Trading Side Chains on a Cystatin Surface: A Minibinder, One Variant at a Time

Our target is a cysteine proteinase inhibitor from Pentapetalae, possibly one domain of the full protein.

Target sequence: MATLGGATPSSQNSTEIDSLARFAVEEHNKKENALLEFAKVVKAKEQVVAGTMHHLTVEVIDAGAKKLYEAKVWVKPWLNFKELQEFKPAGDSA

Starting binder, a minibinder of 66 residues: SVSREELVEIFGEEMADLVQRAIDVMEENGWPSDYTREDLEAMRDYWASDEGMEWKAAFRREVLNA

Computed backbone of the complex, before any changes:
């Protein structure tokens, strides 16, 4: 298994995905003056566009409570560029 | 932003159509779609690297299947 990234989420892909999710949480915190703490990525999907749009379901700790958020992070690997496009609660059905 | 003619000059006709379609998807979703020529030339140059070749193959497959 000497692949550089694999086609499915792997430990290597998981490390990159975790980095993007942490970036999303950090960017959200800066923009909203929030204090969410990254916990883990629950789901990740990649959409190839002009770059890659990462669709992440992220678990965070918000004031001691676990919450789910949906994040969209746009990546242009040819520039080492990433930008948070969306960060919202994953539905508040309670 | 770049014209279709510029895309053809950068990527050739086949890949230019795929790149244009990918930019159109960005626009349809309300994501940034104003790419500079410099940005797109960097994309093309990235395709020559080992990592970029894999990205290009995935890009081609996903755009053709979209």
């Amino acid at each position: 298994m000497a692949t550089l990234g694999g086609a499915t989420p792997s430990s290597q892909n998981s490390t990159e995905i975790d980095s993007l999710a942490r970036f999303a949480v950090e960017e959200h915190n800066k923009k909203e003056n929030a204090l969410l703490e990254f916990a883990k990525v629950v789901k990740a999907k990649e959409q190839v566009v002009a770059g890659t749009m990462h669709h992440l379901t992220v678990e965070v700790i918000d004031a001691g409570a676990k919450k789910l958020y949906e994040a969209k992070v746009w990546v242009k690997p040819w520039l080492n560029f990433k930008e948070l496009q969306e960060f919202k609660p994953a539905g508040d059905s309670a | 932003s770049v014209s279709r003619e510029e895309l053809v000059e950068i990527f050739g006709e086949e890949m230019a159509d795929l790149v244009q379609r990918a930019i159109d998807v960005m626009e349809e979703n309300g994501w940034p779609s104003d790419y500079t020529r410099e940005d797109l030339e960097a994309m093309r140059d990235y395709w020559a690297s080992d990592e970029g070749m894999e990205w290009k193959a995935a890009f081609r497959r996903e755009v053709l299947n979209a």

Every structure and every ranking in this talk is the output of a structure prediction model, not an assay, so whether any of these designs really binds is unknown.

1. We begin on helix 4 of the binder with W55E, and the calculation disfavors it. In the starting design, the binder's Trp55 lies against the target's Gly51, Pro77 and Trp78, and it also hydrogen-bonds to Thr52. With Glu55 the model can't settle on a reliable placement, so we have no new contacts to read. A likely reason is that a small, charged side chain can't replace a broad aromatic one against Pro77 and Trp78. Trp55 stays, and the starting design remains the running best.

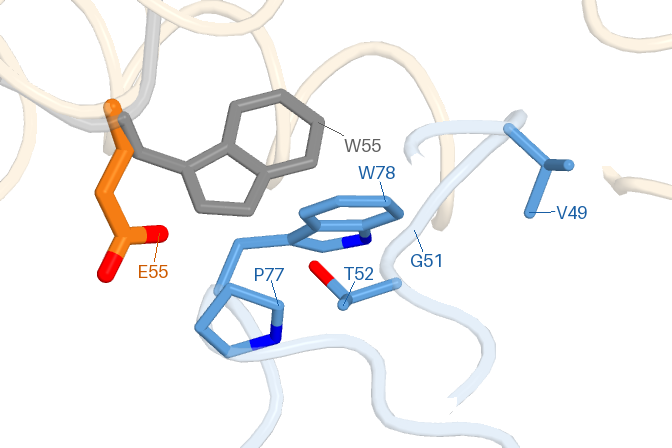
W55E, with the old binder side chain in gray, the new one in orange and target residues Val49, Gly51, Thr52, Pro77 and Trp78 in blue; the variant is laid onto the earlier design's pose. Only one of the repeated predictions is pictured each time, with dashes for its possible hydrogen bonds; a bond that most other predictions lack is treated as absent in the text.

2. Next is helix 2, where the edit is A22V. This one is disfavored too. Ala22 of the binder sits against Val49 and Ala50, two residues in a loop of the target. Valine is just as greasy but bulkier, and with it the predicted pose is no longer dependable. Perhaps there is little spare room at this position, though without a trustworthy pose that is only an inference. We keep Ala22, and the running best is still the starting design.

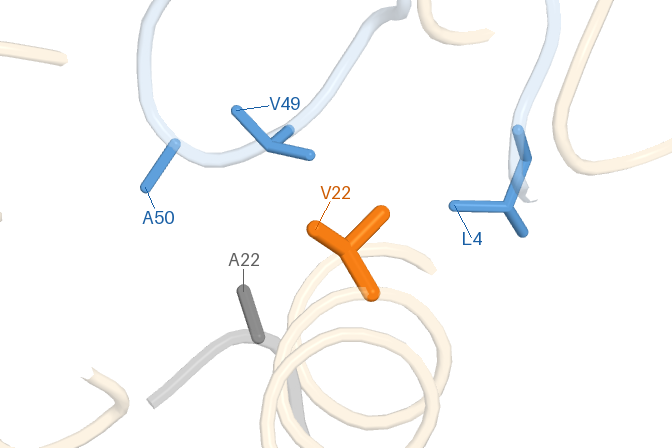
A22V on binder helix 2, shown with target residues Leu4, Val49 and Ala50.

3. Now three edits arrive together: L40F/A58V/A66Q. The calculation favors the combination, and it becomes the running best. Residue 40 on helix 3 and residue 58 on helix 4 have no steady contact with the target before or after. Residue 66, in the loop at the end of the chain, had none either, but the side chain of Gln66 now hydrogen-bonds to the backbone of the target's Val48. There are losses as well: Ala22 no longer reaches Ala50, and Tyr35 gives up a hydrogen bond to that residue's backbone. The new polar contact may help, but nothing here separates the three edits, so none of them earns the credit alone.

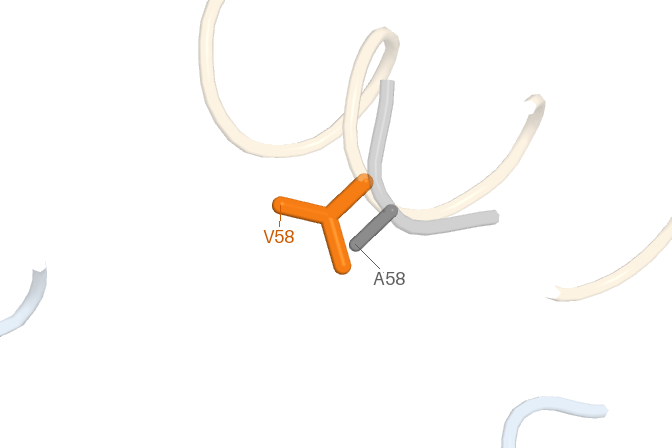
A58V, one of the three edits in this variant, with no target residue close enough to be drawn.

4. We stay on helix 3 for M43I, a swap of one hydrophobic side chain for another. It is strongly disfavored by the calculation. In the running best, Met43 rests against the target's Trp78. Once isoleucine takes its place, the model loses confidence in how the two proteins meet. Greasiness is largely conserved here, so the likelier issue is shape: methionine is long and unbranched, isoleucine shorter and branched. Met43 is retained, and the running best doesn't change.

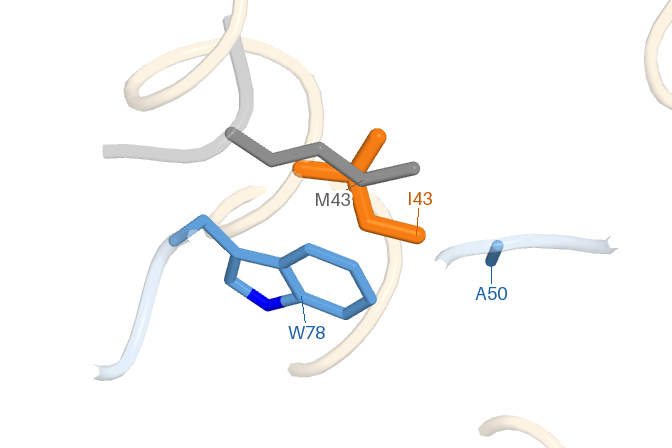
M43I on binder helix 3, shown with target residues Ala50 and Trp78.

5. One turn further along the same helix comes Y46L. The verdict is again strongly disfavored. Tyr46 of the binder lies against both Pro77 and Trp78 of the target. Leucine is hydrophobic but has no ring, and the model offers no pose we can rely on. A flat aromatic face is a natural partner for proline and tryptophan, which is probably what this variant gives up. The tyrosine stays where it is.

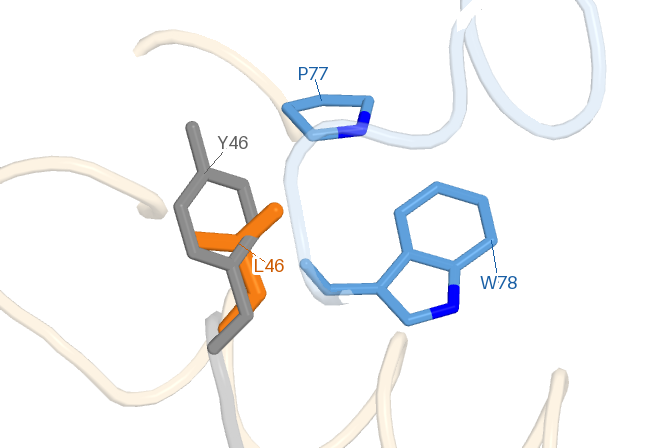
Y46L on binder helix 3, shown with target residues Pro77 and Trp78.

6. Still on helix 3, the edit is D39N, which removes a negative charge and changes little else. The calculation favors it, and the running best now carries Asn39 along with Phe40, Val58 and Gln66. Before the edit, Asp39 formed a salt bridge with the target's Lys76 and a hydrogen bond to Trp78, while its backbone made another hydrogen bond to Trp78. Asn39 has no charge, so the salt bridge becomes an ordinary hydrogen bond to Lys76. Both links to Trp78 remain. It seems that polarity matters more here than full charge, although the contacts alone don't show why the exchange comes out ahead.

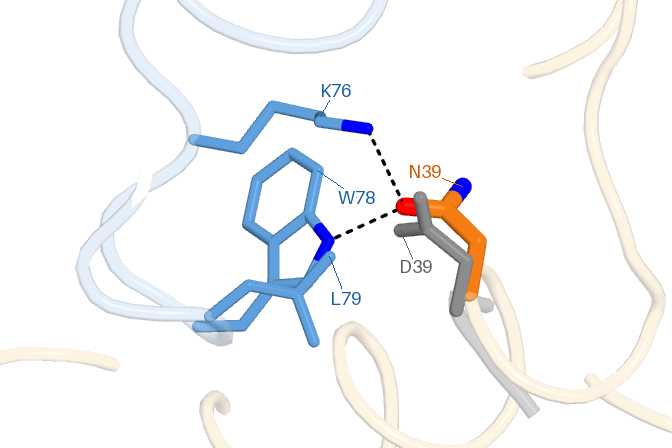
D39N on binder helix 3, shown with target residues Lys76, Trp78 and Leu79.

7. This variant combines V2P/W55E/E62R, and it is strongly disfavored. Residue 2, in the loop at the start of the binder, has no steady target contact either way. At position 55, the tryptophan's contacts with Gly51, Pro77 and Trp78 shrink to a faint brush of Glu55 against Pro77. Arg62, for its part, keeps the contact with Val48 and adds one with Thr8. The backbone hydrogen bond from Asn39 to Trp78 also disappears. Losing the large aromatic at 55 probably hurts, as W55E was already disfavored alone, but the shares of the other two edits can't be told apart. None of the three is kept.

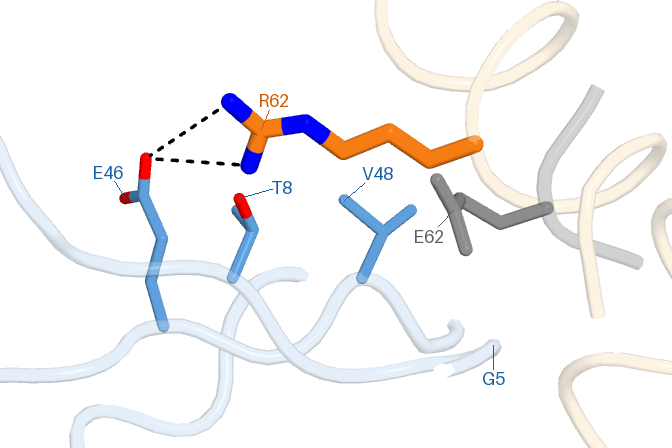
E62R, one of the three edits in this variant, shown with target residues Gly5, Thr8, Glu46 and Val48.

8. Here we have A22L/M26L/E54A, two edits on helix 2 and one on helix 4. Together they are strongly disfavored by the calculation. In the running best, Ala22 touches Val49, Met26 covers Val49 and Trp74, and Glu54 makes only marginal contact with Ala7. The variant has no dependable pose, so the fate of those contacts is unknown. Extra bulk at position 22 may be part of the trouble, since A22V also fared poorly, but this trial can't divide the blame. All three original residues stay.

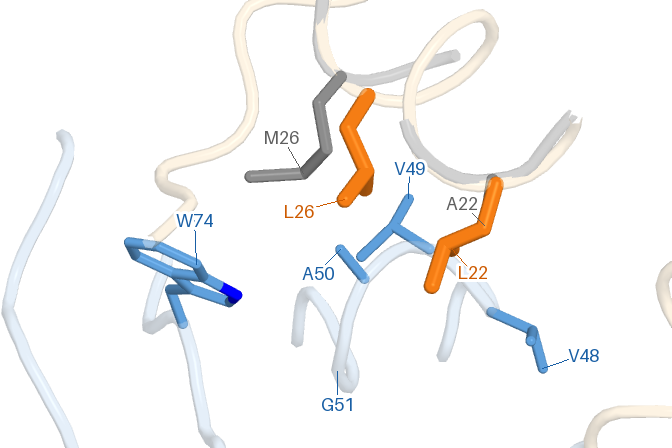
M26L and A22L, shown with target residues Val48, Val49, Ala50, Gly51 and Trp74, the variant laid onto the earlier design's pose.

9. Another trio follows: W31F/Y46R/E54R. The calculation strongly disfavors it. Trp31, in a loop of the binder, spans a wide patch of the target made up of Gln47, Val49, Met53, His55 and Lys72. Tyr46 covers Pro77 and Trp78, while Glu54 just grazes Ala7. No reliable pose emerges for the variant. Two sizeable aromatic contacts are altered at once, and swapping Tyr46 for a charged arginine looks especially costly given the result with leucine. Still, the effect of W31F can't be isolated. The running best stands.

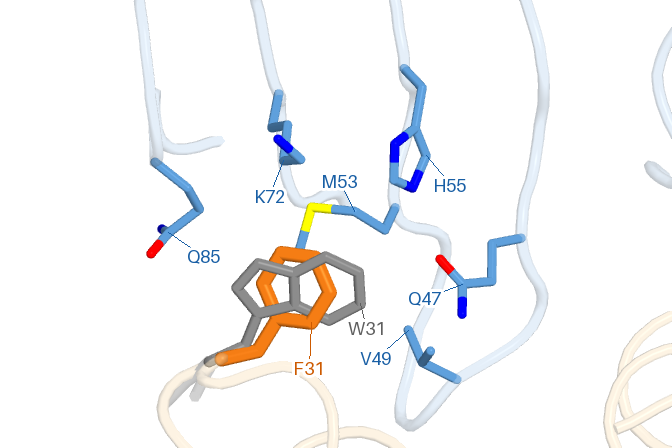
W31F, one of the three edits in this variant, shown with target residues Gln47, Val49, Met53, His55, Lys72 and Gln85, the variant laid onto the earlier design's pose.

10. Back on helix 2, we try a single edit, V25Q. It turns out strongly disfavored. Val25 of the binder sits snugly against Val49 of the target, one hydrophobic side chain on another. Gln25 is longer and polar, and it keeps only a trace of that contact. The simplest inference is that a polar group is a poor match for a greasy valine. Val25 is retained.

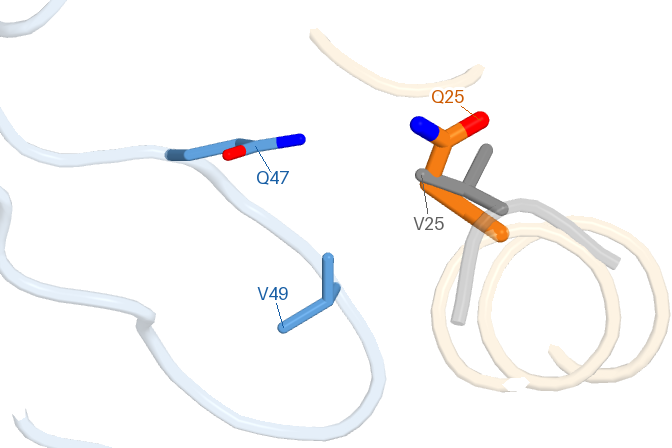
V25Q on binder helix 2, shown with target residues Gln47 and Val49.

11. The same position gets a second look with V25I. This time the calculation is neutral, ranking the variant about level with the running best. Ile25 holds the contact with the target's Val49, and Ala22 regains its touch on Ala50. Isoleucine is simply a slightly larger hydrophobic residue, so it plausibly does the same job as valine. With no clear gain, the edit isn't carried forward, and Val25 remains.

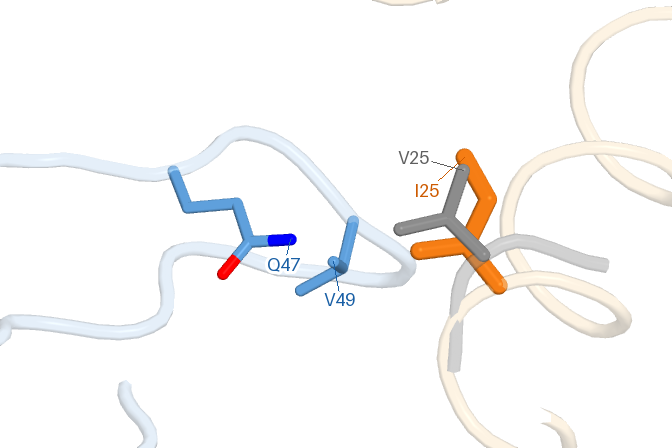
V25I on binder helix 2, shown with target residues Gln47 and Val49.

12. Three edits on helix 4 come next: E54F/W55F/E62M. The group is strongly disfavored by the calculation. Before the change, Trp55 lies on Gly51, Pro77 and Trp78, Glu62 rests against Val48, and Glu54 hardly meets Ala7. Afterward the model gives no pose worth reading. Phenylalanine is aromatic but smaller than tryptophan, so it may not cover the same area, yet the other two edits could matter just as much. The helix keeps its original residues at all three positions.

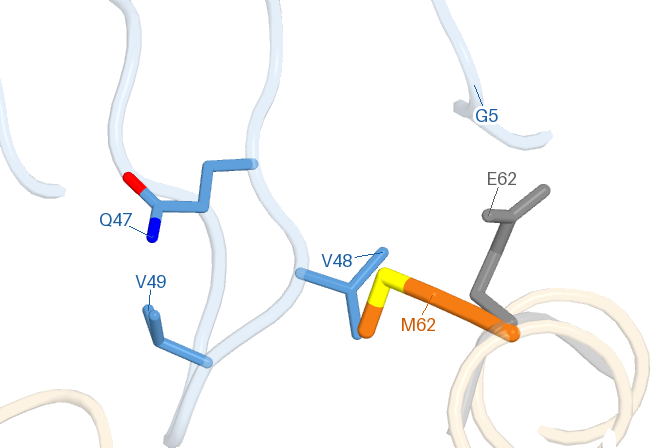
E62M, one of the three edits in this variant, shown with target residues Gly5, Gln47, Val48 and Val49, the variant laid onto the earlier design's pose.

13. The next combination is A42T/E54D/E62K, and it too is strongly disfavored. Ala42 on helix 3 contacts the target's Trp78, Glu62 sits against Val48, and Glu54 has its slight contact with Ala7. With the three edits in place, the predicted pose is unreliable. Threonine is bulkier and more polar than alanine, which might disturb the contact with Trp78, but nothing here tests that by itself. The running best is unchanged.

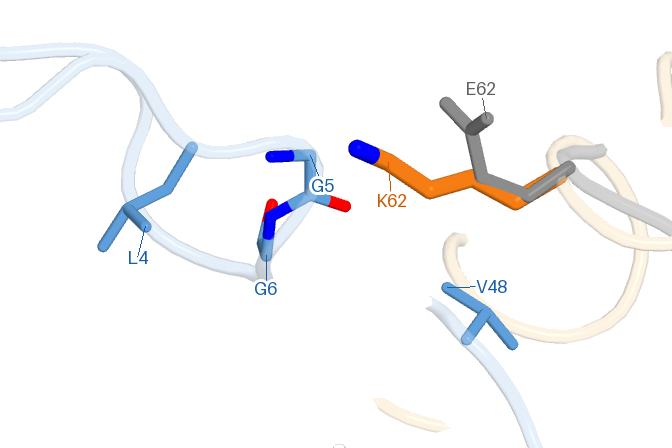
E62K, one of the three edits in this variant, shown with target residues Leu4, Gly5, Gly6 and Val48, the variant laid onto the earlier design's pose.

14. We return to position 43 with M43L. The calculation strongly disfavors this edit. Met43 touches the target's Trp78, and with leucine the model again fails to find a firm pose. Leucine, like isoleucine before it, is hydrophobic but branched and shorter than methionine. Both results fit the idea that a long, unbranched side chain suits this spot. Met43 stays.

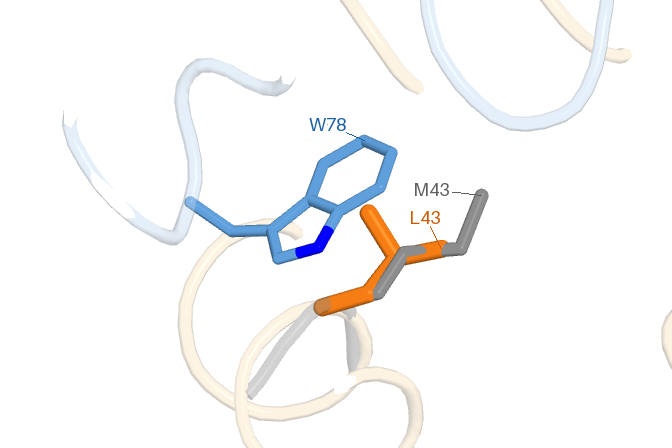
M43L on binder helix 3, shown with target residue Trp78, the variant laid onto the earlier design's pose.

15. On helix 2, the edit is E27R, a full reversal of charge. It is favored by the calculation, so Arg27 joins the running best. Neither the old glutamate nor the new arginine has a steady contact with the target. What does change is next door, where Met26 adds Met53 to its existing contacts with Val49 and Trp74. That extra hydrophobic contact may contribute, but the contacts don't explain how a charge change at position 27 brings it about.

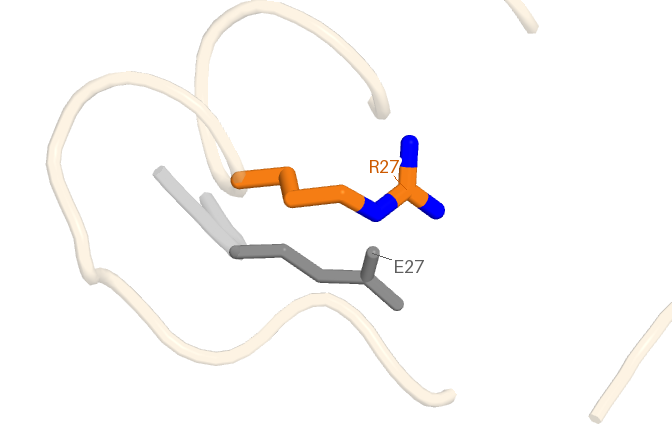
E27R on binder helix 2, with no target residue close enough to be drawn.

16. Helix 4 supplies the next edit, F59Y, which adds a single hydroxyl group. The outcome is strongly disfavored. Tyr59 still contacts the target's Val48, just as Phe59 did. The losses lie elsewhere: Trp55 lets go of Trp78, and Gln66 drops its hydrogen bond to the backbone of Val48. The added polar group may fit badly in a hydrophobic setting and shift its surroundings, though that is an inference. Phe59 is kept.

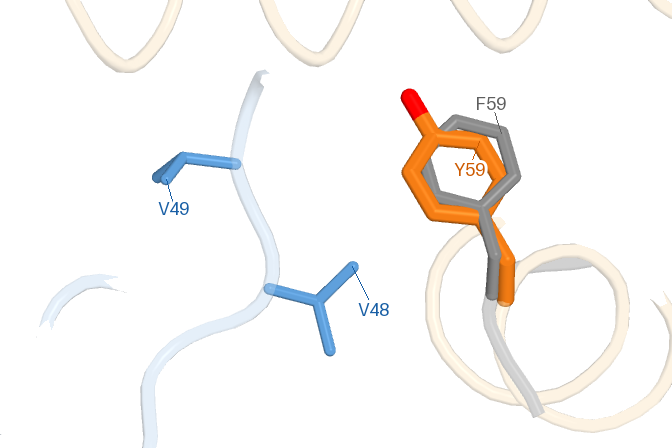
F59Y on binder helix 4, shown with target residues Val48 and Val49, the old binder laid onto the new pose.

17. One more trio: A22L/A42S/E62R. It is strongly disfavored by the calculation. Ala22 meets Val49, Ala42 meets Trp78, and Glu62 meets Val48, so all three edits fall on residues that touch the target. The variant yields no trustworthy pose. Leucine at position 22 is again a suspect because of its size, but serine and arginine came along with it, and the effects can't be separated. All three edits are dropped.

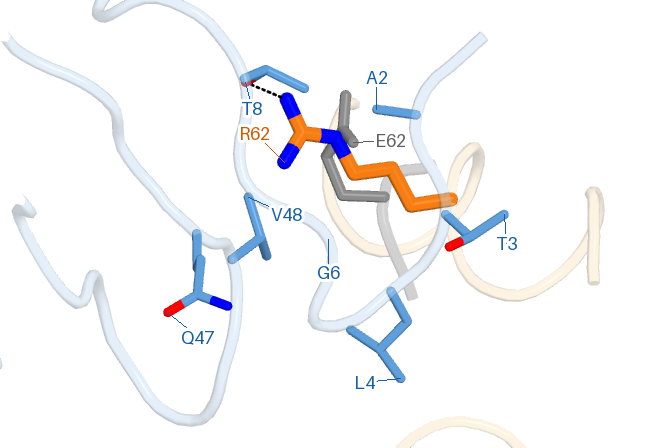
E62R, one of the three edits in this variant, shown with target residues Ala2, Thr3, Leu4, Gly6, Thr8, Gln47 and Val48.

18. Finally, M26G strips a side chain from helix 2. The calculation strongly disfavors it. Met26 reaches Val49, Met53 and Trp74 on the target, and glycine has no side chain to reach any of them. The model no longer finds a convincing pose. Lost hydrophobic contact is the natural reading, and glycine's tendency to loosen helices may add to it. Met26 stays.

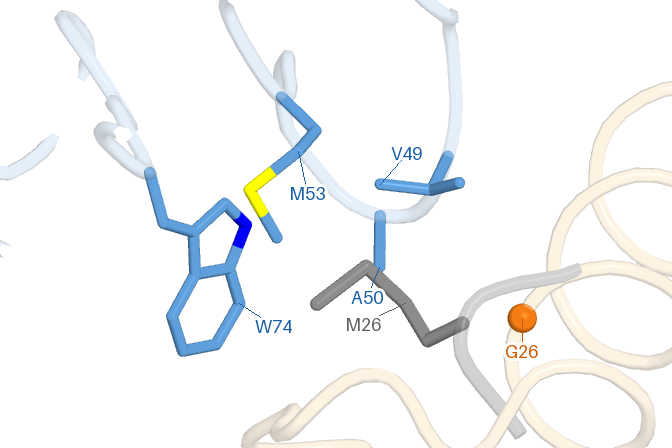
M26G on binder helix 2, shown with target residues Val49, Ala50, Met53 and Trp74.

The overall best is therefore the design from the fifteenth variant, carrying E27R/D39N/L40F/A58V/A66Q relative to the start. The calculation strongly favors it over the starting design, and its predicted interface is confident.

Final design: SVSREELVEIFGEEMADLVQRAIDVMRENGWPSDYTRENFEAMRDYWASDEGMEWKAVFRREVLNQ

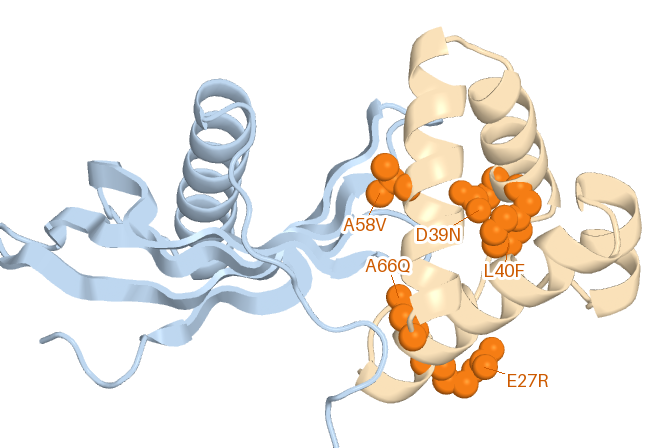
The whole final complex, with the target in pale blue, the binder in pale orange and the side chains that differ from the start as orange spheres.

So what does this target want from a binder? The predictions favor a mostly hydrophobic, closely fitted surface, with a few polar contacts around it. The target's Trp78 is the busiest point. Met43 should stay methionine, since both branched replacements were strongly disfavored, and Tyr46 should stay aromatic. Trp55 also belongs there: glutamate was disfavored alone, while phenylalanine was tried only in company. At position 39, neutral, polar asparagine is preferred to aspartate, and it bonds to both Lys76 and Trp78.

Around the target's Val49, position 22 wants to stay small. Valine was disfavored alone, and leucine appeared only in losing groups. Position 25 accepts valine or isoleucine but not glutamine, and position 26 needs a real side chain, with methionine the best seen. Near Val48, Phe59 is preferred to tyrosine. Gln66 offers a useful-looking hydrogen bond, but its benefit was never separated from that of Phe40 and Val58.

Some positions remain open. Trp31 covers a broad patch, yet its one replacement came with other edits. Changes at Ala42 and Glu62 also came only in groups, all strongly disfavored, so leaving them alone is the cautious choice. Pro32 and Tyr35 touch the target but were never varied. Arg27 is a reminder that a residue without target contacts can still shift the prediction. Above all, the predictions advise against putting charge or polarity where the binder meets Val49, Pro77 and Trp78 with hydrophobic or aromatic side chains, and against assuming that one greasy residue can stand in for another.